# Nanobody design against a HIT domain-containing protein

The target is a HIT domain-containing protein from Pseudomonadota: MSQIPSLLEKECFFVKDLPLSQLLLKNDARFLWLILVPRRENIQEIYELTEKDQSLLGQEIRELSPLLKSLHRADKLNIAAIGNIVPTLHIHMVARLKTDPLWPHPVWGDQNSVPYAQNEKEILLHRLKMFF

The starting binder is a nanobody, numbered sequentially along its chain: EVQLVESGGGLVQPGGSLRLSCAASGFTISEYNVAWFRQAPGKEREFVAESIIDYGTKYGASVVGRFTMSRDDSKNTVYLQMNSLRAEDTAVYYCAAIRDWFRVDSKLYWGQGTLVTVSS

A model of the two together, with the target as the first chain:
């Protein structure tokens, strides 16, 4: 089982294991920001996954997306593989609101973050585990 | 002022059916996600089903195909139709309502629960 890169581990909370990926919550309370990290070693790009694993990843995204959008009442989802700092493959899934502080700009590259308070983190992680 | 009240629990034989109701007062249920959870003695609370605004209904793996949710917004009520009941369905059933599950400041309302016992 692949380790989560240390920067992701420092910046995120573990939610649960999905069929292919570990599901993480980014520690930035300004957004509902999920990250999928496939449990495959030495993978940086989606095309490096086997066909079966690409299908599993697609299924995870397909199943999470409508729930994430609906349960957060999001205006849009932003889904991306970036990896310019942490090259290990990880997929961002961010629920966006027209009222969020960076709308309409992407969240990637912003230098500000607002960490969750401990009680907020515990509540949100519990709820995420319930539905995902 | 805000209240959810479950009803319809009771004793039923295996293979039987029950219909639970969750009636809301003090708020408009059509604006809320409404979920059913259950808790058997000595076990953790388990997700059963949820009617999600603008999405549809999500069912837990243990009940899919046997339980059906519906809403009657004119009566401010949500229902859980439970068919093909099994002994493992025995639990206290709770309804819960919330506008946004993933905002920590969104208030989560719980009912008091209704007991369902599946026994011969």
């Amino acid at each position: 089982m692949s380790q989560i890169p240390s920067l992701l581990e420092k910046e995120c909370f573990f939610v649960k294991d999905l069929p292919l990926s570990q599901l993480l919550l980014k520690n930035d309370a300004r957004f509902l920001w999920l990250i999928l990290v496939p449990r495959r070693e030495n993978i940086q790009e989606i095309y490096e996954l086997t066909e079966k694993d690409q299908s599993l990843l697609g299924q995870e995204i397909r199943e999470l997306s409508p729930l994430l959008k609906s349960l957060h009442r999001a205006d849009k989802l932003n889904i991306a593989a970036i990896g310019n700092i942490v090259p290990t493959l990880h997929i961002h899934m961010v629920a966006r609101l027209k009222t969020d502080p960076l709308w309409p700009h992407p969240v990637w590259g912003d230098q500000n973050s607002v960490p969750y308070a401990q009680n907020e983190k515990e509540i949100l992680l519990h709820r995420l585990k319930m539905f995902f | 002022e805000v209240q959810l009240v479950e009803s319809g629990g009771g004793l039923v034989q295996p293979g039987g059916s029950l219909r639970l109701s969750c009636a809301a007062s003090g708020f408009t249920i059509s604006e809320y996600n409404v979920a059913w959870f259950r808790q058997a003695p000595g076990k953790e609370r388990e997700f059963v089903a949820e009617s999600i605004i603008d999405y549809g209904t999500k069912y837990g793996a243990s009940v899919v195909g046997r339980f059906t949710m519906s809403r009657d917004d004119s009566k401010n009520t949500v229902y859980l139709q439970m068919n093909s009941l099994r002994a493992e369905d025995t639990a206290v059933y709770y309804c819960a309502a919330i506008r946004d599950w993933f905002r920590v400041d969104s208030k989560l309302y719980w009912g008091q629960g209704t007991l369902v016992t599946v026994s011969s």

Every structure here is predicted, and every binding outcome is computed from those structures rather than measured.

## Ile53Leu

Predicted binding is essentially unchanged when Ile53, in the binder's CDR2, becomes leucine. Isoleucine grazes the target's Ser70 and Arg73, while leucine grazes only Arg73. A swap between similar hydrophobic side chains probably matters little at such a peripheral position. The starting design remains the parent, the best design so far and the base for the next mutation.

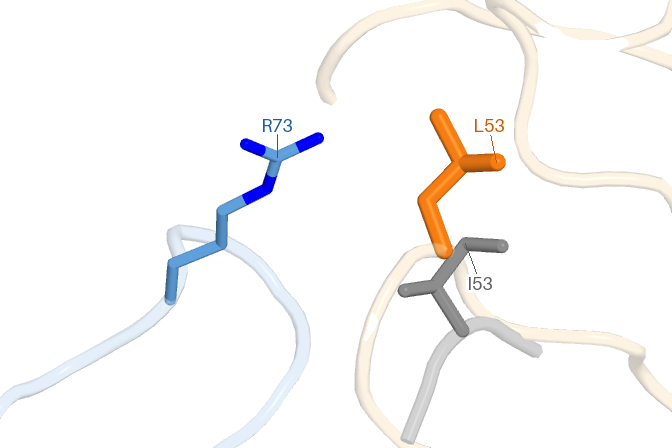
Ile53Leu beside the target's Arg73, with the old side chain gray, the new one orange and target residues blue. In every panel, a dashed line is a polar contact in that particular model; only those that persist from model to model count as bonds in the text.

## Asn33Ser

This CDR1 mutation is predicted to diminish binding. The parent's Asn33 only brushes the target's Leu71, and with serine the model cannot place the binder reliably. Serine is shorter and may fall out of reach of the target, though so faint a contact explains little. Asn33 stays.

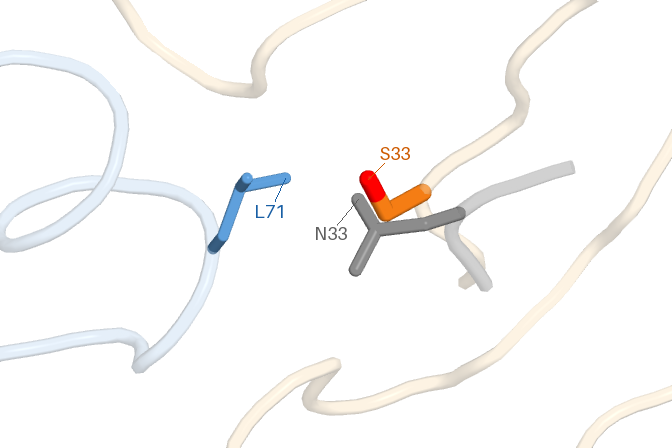
Asn33Ser near the target's Leu71.

## Asn33His

With histidine at the same position, predicted affinity rises sharply. In place of asparagine's light touch on Leu71, His33 makes a hydrogen bond to the backbone of the target's Ser70. Carbonyls near the end of a helix often lack partners, and the imidazole ring plausibly has the reach and geometry to supply one. Although the binder's Arg103 loses a backbone hydrogen bond with the target's Arg127, this variant becomes the parent.

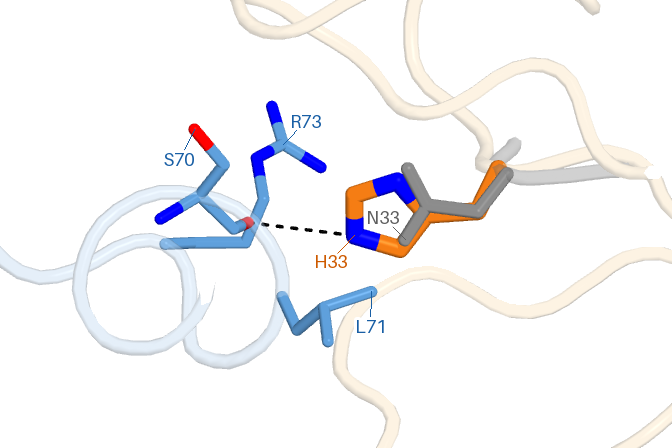
Asn33His with the target's Ser70, Leu71 and Arg73.

## Arg103Ile

Isoleucine at position 103 of CDR3 makes the binder much less likely to bind, by the model. Both old and new side chains pack against the target's His72, and the binder's framework residue Phe47 even gains contact with the target's Phe131. These contacts do not account for the loss. Arginine's charge or flexibility may support the loop's shape, and it is retained.

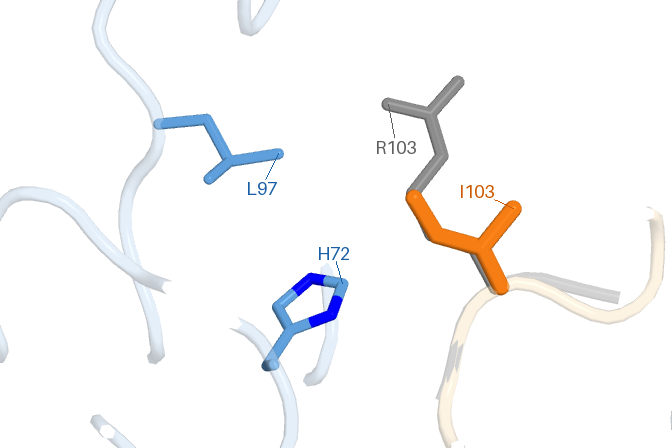
Arg103Ile with the target's His72 and Leu97.

## Glu31Asp

Shortening Glu31 in CDR1 to aspartate is predicted to improve binding. Both residues carry a negative charge and make the same backbone hydrogen bond with the target's Arg73, so the contacts leave the gain unexplained. Asp31 joins His33 in the parent.

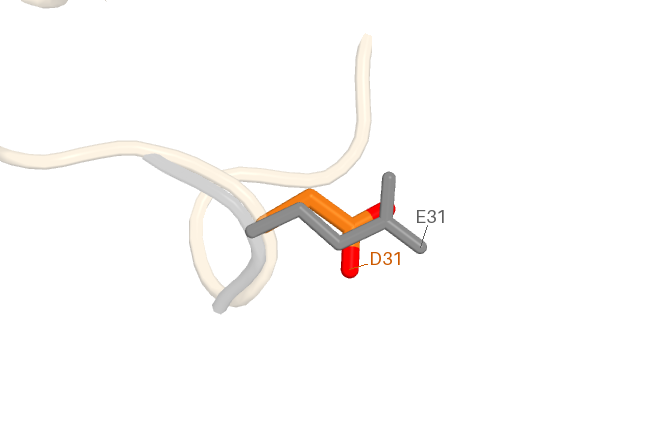
Close-up of Glu31Asp, with no target residue near enough to be drawn.

## Phe102Leu

Predicted binding is improved by leucine at position 102 of CDR3. The parent's Phe102 sits in a largely hydrophobic pocket formed by the target's Leu32, Leu71, His72, Leu124, Arg127, Leu128, Phe131 and Phe132. Leucine gives up Arg127 and Phe131 but keeps the rest. It may fit with less crowding than the rigid ring, a reminder that touching more residues need not mean fitting better. Leu102 is carried forward.

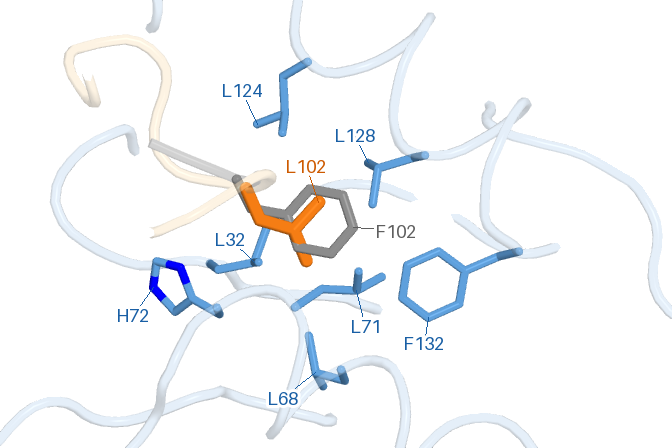
Phe102Leu among the target's Leu32, Leu68, Leu71, His72, Leu124, Leu128 and Phe132.

## Leu102Ile

Predicted affinity falls steeply when Leu102 becomes its isomer, isoleucine. The parent's well-seated leucine gives way to a complex with no dependable pose. Isoleucine branches at the beta carbon, next to the backbone, whereas leucine and phenylalanine branch one carbon farther out. This suggests that the pocket, or the loop entering it, selects for shape as well as hydrophobicity. The parent keeps leucine.

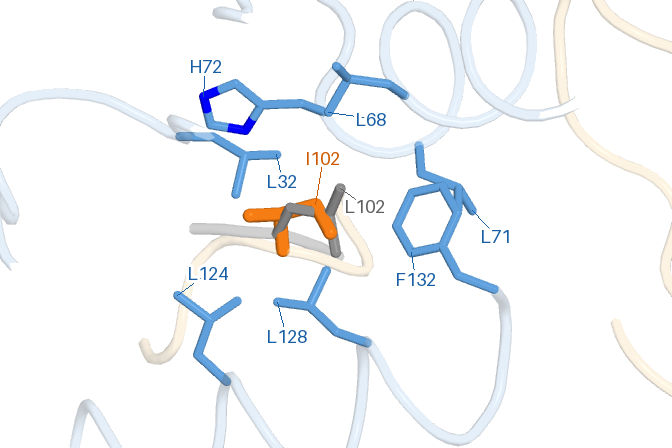
Leu102Ile with the target's Leu32, Leu68, Leu71, His72, Leu124, Leu128 and Phe132.

## Leu102Glu

Glutamate here is predicted to impair binding severely. The model again finds no trustworthy arrangement to replace leucine's packing. Burying a carboxylate among the target's leucines and Phe132 would strip away its water with little compensation, a likely reason for the loss. The mutation is dropped.

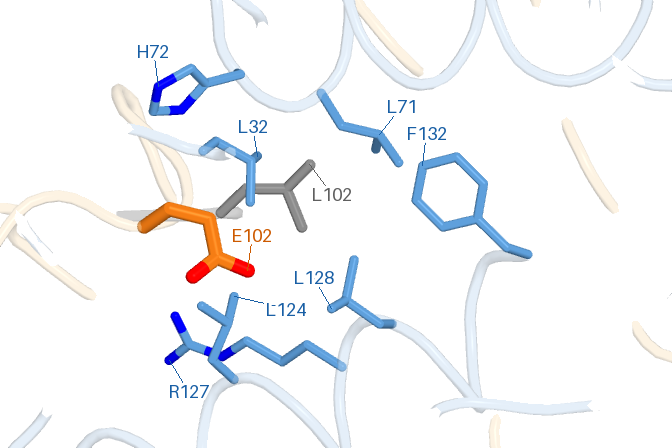
Leu102Glu laid onto the parent's pose, with the target's Leu32, Leu71, His72, Leu124, Arg127, Leu128 and Phe132.

## Arg103Gln

By the model, the glutamine variant is far less likely to bind. Arg103 now only skims the target's His72 and Arg127, and Gln103 makes no consistent contact. The binder shifts, losing Phe37's packing on the target's Met130, Asp100's hydrogen bond to His72 and Trp101's backbone hydrogen bond with Arg127. Since both a hydrophobic and a neutral polar replacement fare badly, arginine may act indirectly, by organizing CDR3. It stays in the parent.

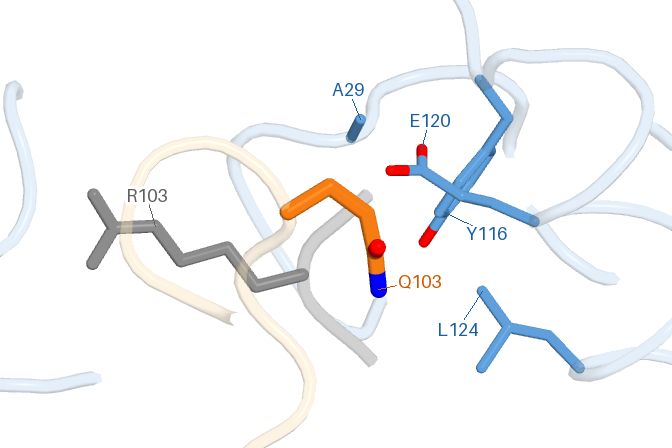
Arg103Gln with the parent laid onto the new pose, showing the target's Ala29, Tyr116, Glu120 and Leu124.

## Val104Arg

Predicted binding is greatly reduced by arginine at position 104 of CDR3. Valine rests against Glu120, Ile123 and Leu124 on a target helix, while arginine finds no stable partner, even though Glu120 offers an opposite charge. In the shifted pose, the binder's Phe47 engages the target's His126, and its Glu50 forms a salt bridge with Arg127. However, the same Phe37, Asp100 and Trp101 interactions disappear as with Arg103Gln. A compact nonpolar side chain seems to suit this patch better, and Val104 remains.

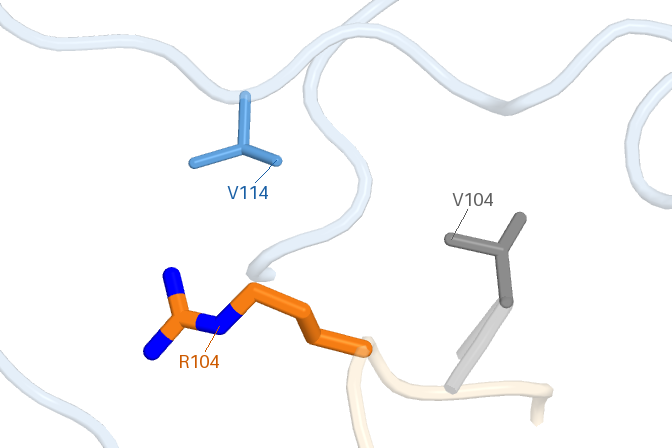
Val104Arg with the parent laid onto the new pose, showing the target's Val114.

## Tyr55Asn

Replacing Tyr55 in CDR2 with asparagine is predicted to diminish binding markedly. The tyrosine ring lies against the target's Pro66 and Leu67, and without it the model settles on no convincing pose. A small amide probably cannot cover these nonpolar side chains as an aromatic face does. Tyrosine is kept.

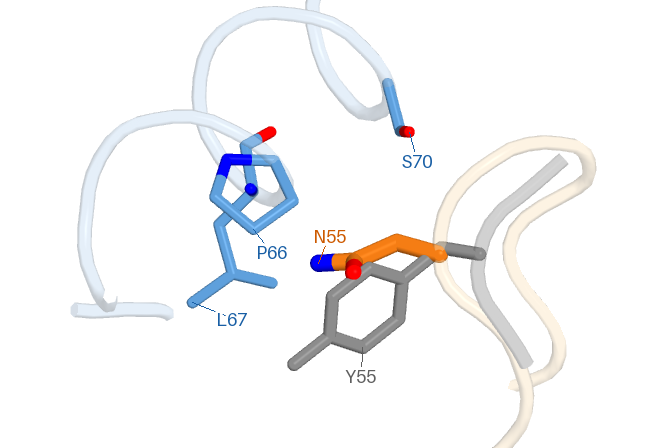
Tyr55Asn laid onto the parent's pose, with the target's Pro66, Leu67 and Ser70.

## Asp100Thr

Threonine at position 100 of CDR3 brings a large fall in predicted affinity. Aspartate both packs on and hydrogen bonds to the target's His72, whereas threonine packs on His72 and Arg73 without that bond. The binder moves: its Phe37 trades the target's Met130 for Ile123, His33 packs on Leu71, and Glu50 pairs with Arg127. Meanwhile, the binder's Arg99 and Trp101 lose backbone hydrogen bonds with Arg73 and Arg127, respectively. The carboxylate may help hold the loop in register, and the parent retains it.

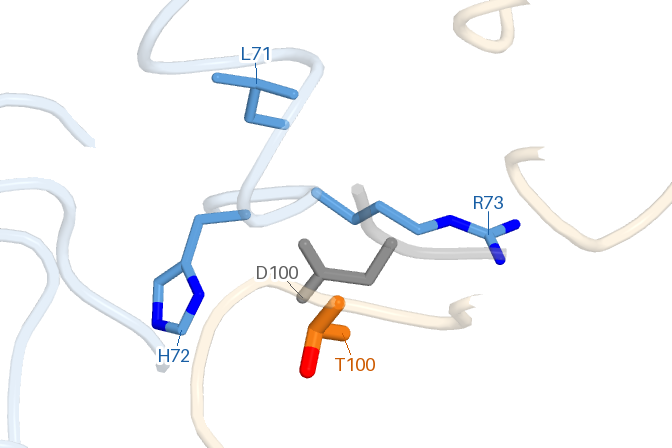
Asp100Thr with the target's Leu71, His72 and Arg73.

## His33Asn

Returning position 33 to asparagine is predicted to impair binding heavily. In the parent, His33 hydrogen bonds to the backbone of the target's Ser70 and Leu71, while the asparagine variant has no reliable pose. Histidine therefore appears to remain important after Asp31 and Leu102 have been added, and it stays.

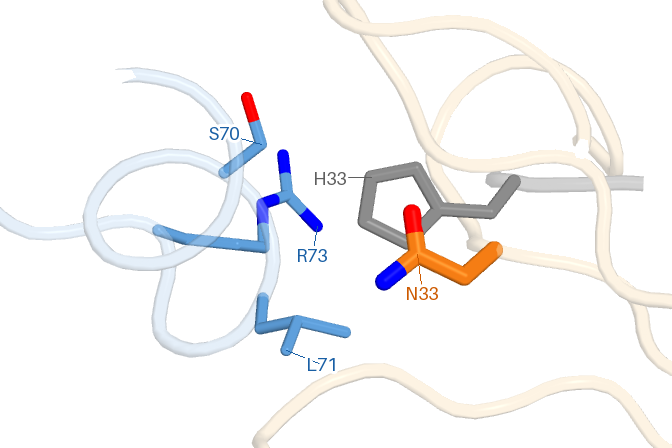
His33Asn with the target's Ser70, Leu71 and Arg73.

## Asp100His

The model rates this variant as much less likely to bind. His100 touches the target's His72, Arg73 and Leu97 but lacks aspartate's hydrogen bond to His72. The pose shifts much as it does with threonine, again costing the binder's Arg99 its bond with Arg73, and here Trp101 also leaves the target's Phe131. Broader contact apparently cannot replace a well-placed carboxylate, so the parent is unchanged.

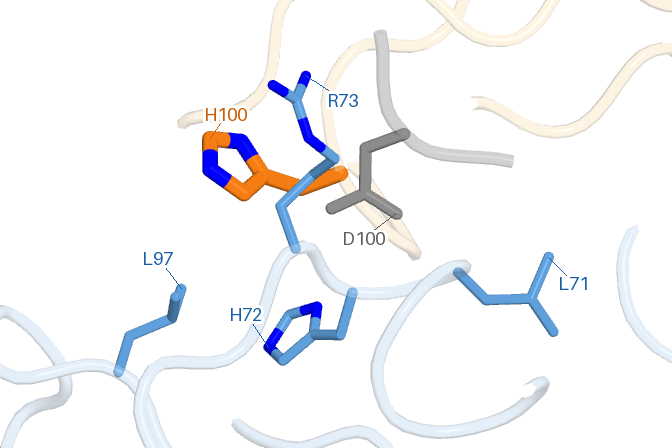
Asp100His with the target's Leu71, His72, Arg73 and Leu97.

## Glu50Met

Methionine at position 50 of CDR2 is predicted to boost binding. Like glutamate, it packs on the target's Phe131, but it presents a flexible nonpolar chain to the ring instead of a charge. The binder's Ile52 and Lys58 now reach Phe131 too, and His33 packs on Leu71. Removing the carboxylate plausibly lets this hydrophobic patch close more snugly. The variant becomes the parent.

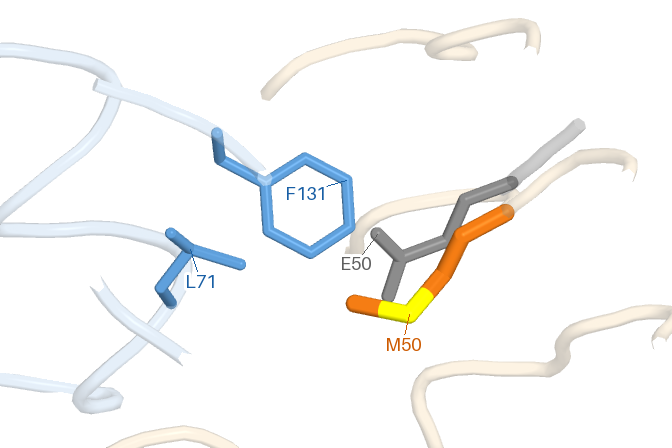
Glu50Met with the target's Leu71 and Phe131.

## Asp100Ile

With isoleucine at position 100, predicted binding is reduced. It packs on the target's His72 and Arg73 but cannot make aspartate's side-chain hydrogen bond. The binder's Arg103 gains contacts with His72 and Arg127, and Val104 with Leu124, yet His33 loses both its packing and its hydrogen bond to Leu71. All three replacements of Asp100 lack the bond to His72, which points to it as a shared cause. Aspartate is kept.

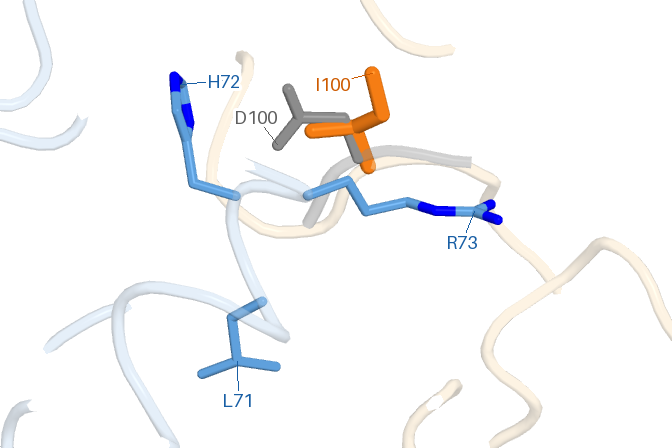
Asp100Ile with the target's Leu71, His72 and Arg73.

## What this target wants from a binder

The best design overall carries Glu31Asp + Asn33His + Glu50Met + Phe102Leu. It has a confidently modelled interface and is predicted to bind far better than the starting nanobody.

Its sequence is: EVQLVESGGGLVQPGGSLRLSCAASGFTISDYHVAWFRQAPGKEREFVAMSIIDYGTKYGASVVGRFTMSRDDSKNTVYLQMNSLRAEDTAVYYCAAIRDWLRVDSKLYWGQGTLVTVSS

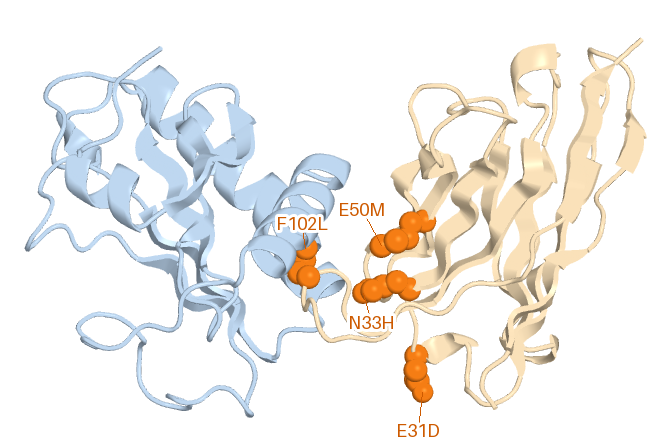
The whole final complex, with the target pale blue, the binder pale orange and the side chains that differ from the start as orange spheres.

The predictions favor hydrophobic side chains fitted to the target's helices around Leu71 and Arg127. Leucine at binder position 102 suits the central pocket, Val104 rests on Glu120 and Ile123, and Tyr55 covers Pro66 and Leu67. Methionine at 50 joins the binder's Phe47, Ile52 and Lys58 around the target's Phe131. Trp101 spans the two helices with packing and hydrogen bonds, although no variant tests it.

They also favor precise polar contacts along the target's Ser70 to Arg73: histidine at binder position 33 for the exposed backbone, and aspartate at 100 for His72. Asp31 and Arg103 are preferred for reasons the contacts do not reveal, while position 53 accepts isoleucine or leucine.

The modelled outcomes argue against glutamate or a beta branch at 102, a long charged side chain at 104, small polar residues at 33 or 55, and giving up Asp100 or Arg103. New contacts deserve caution when they come with a shifted pose and the loss of CDR3's hydrogen bonds.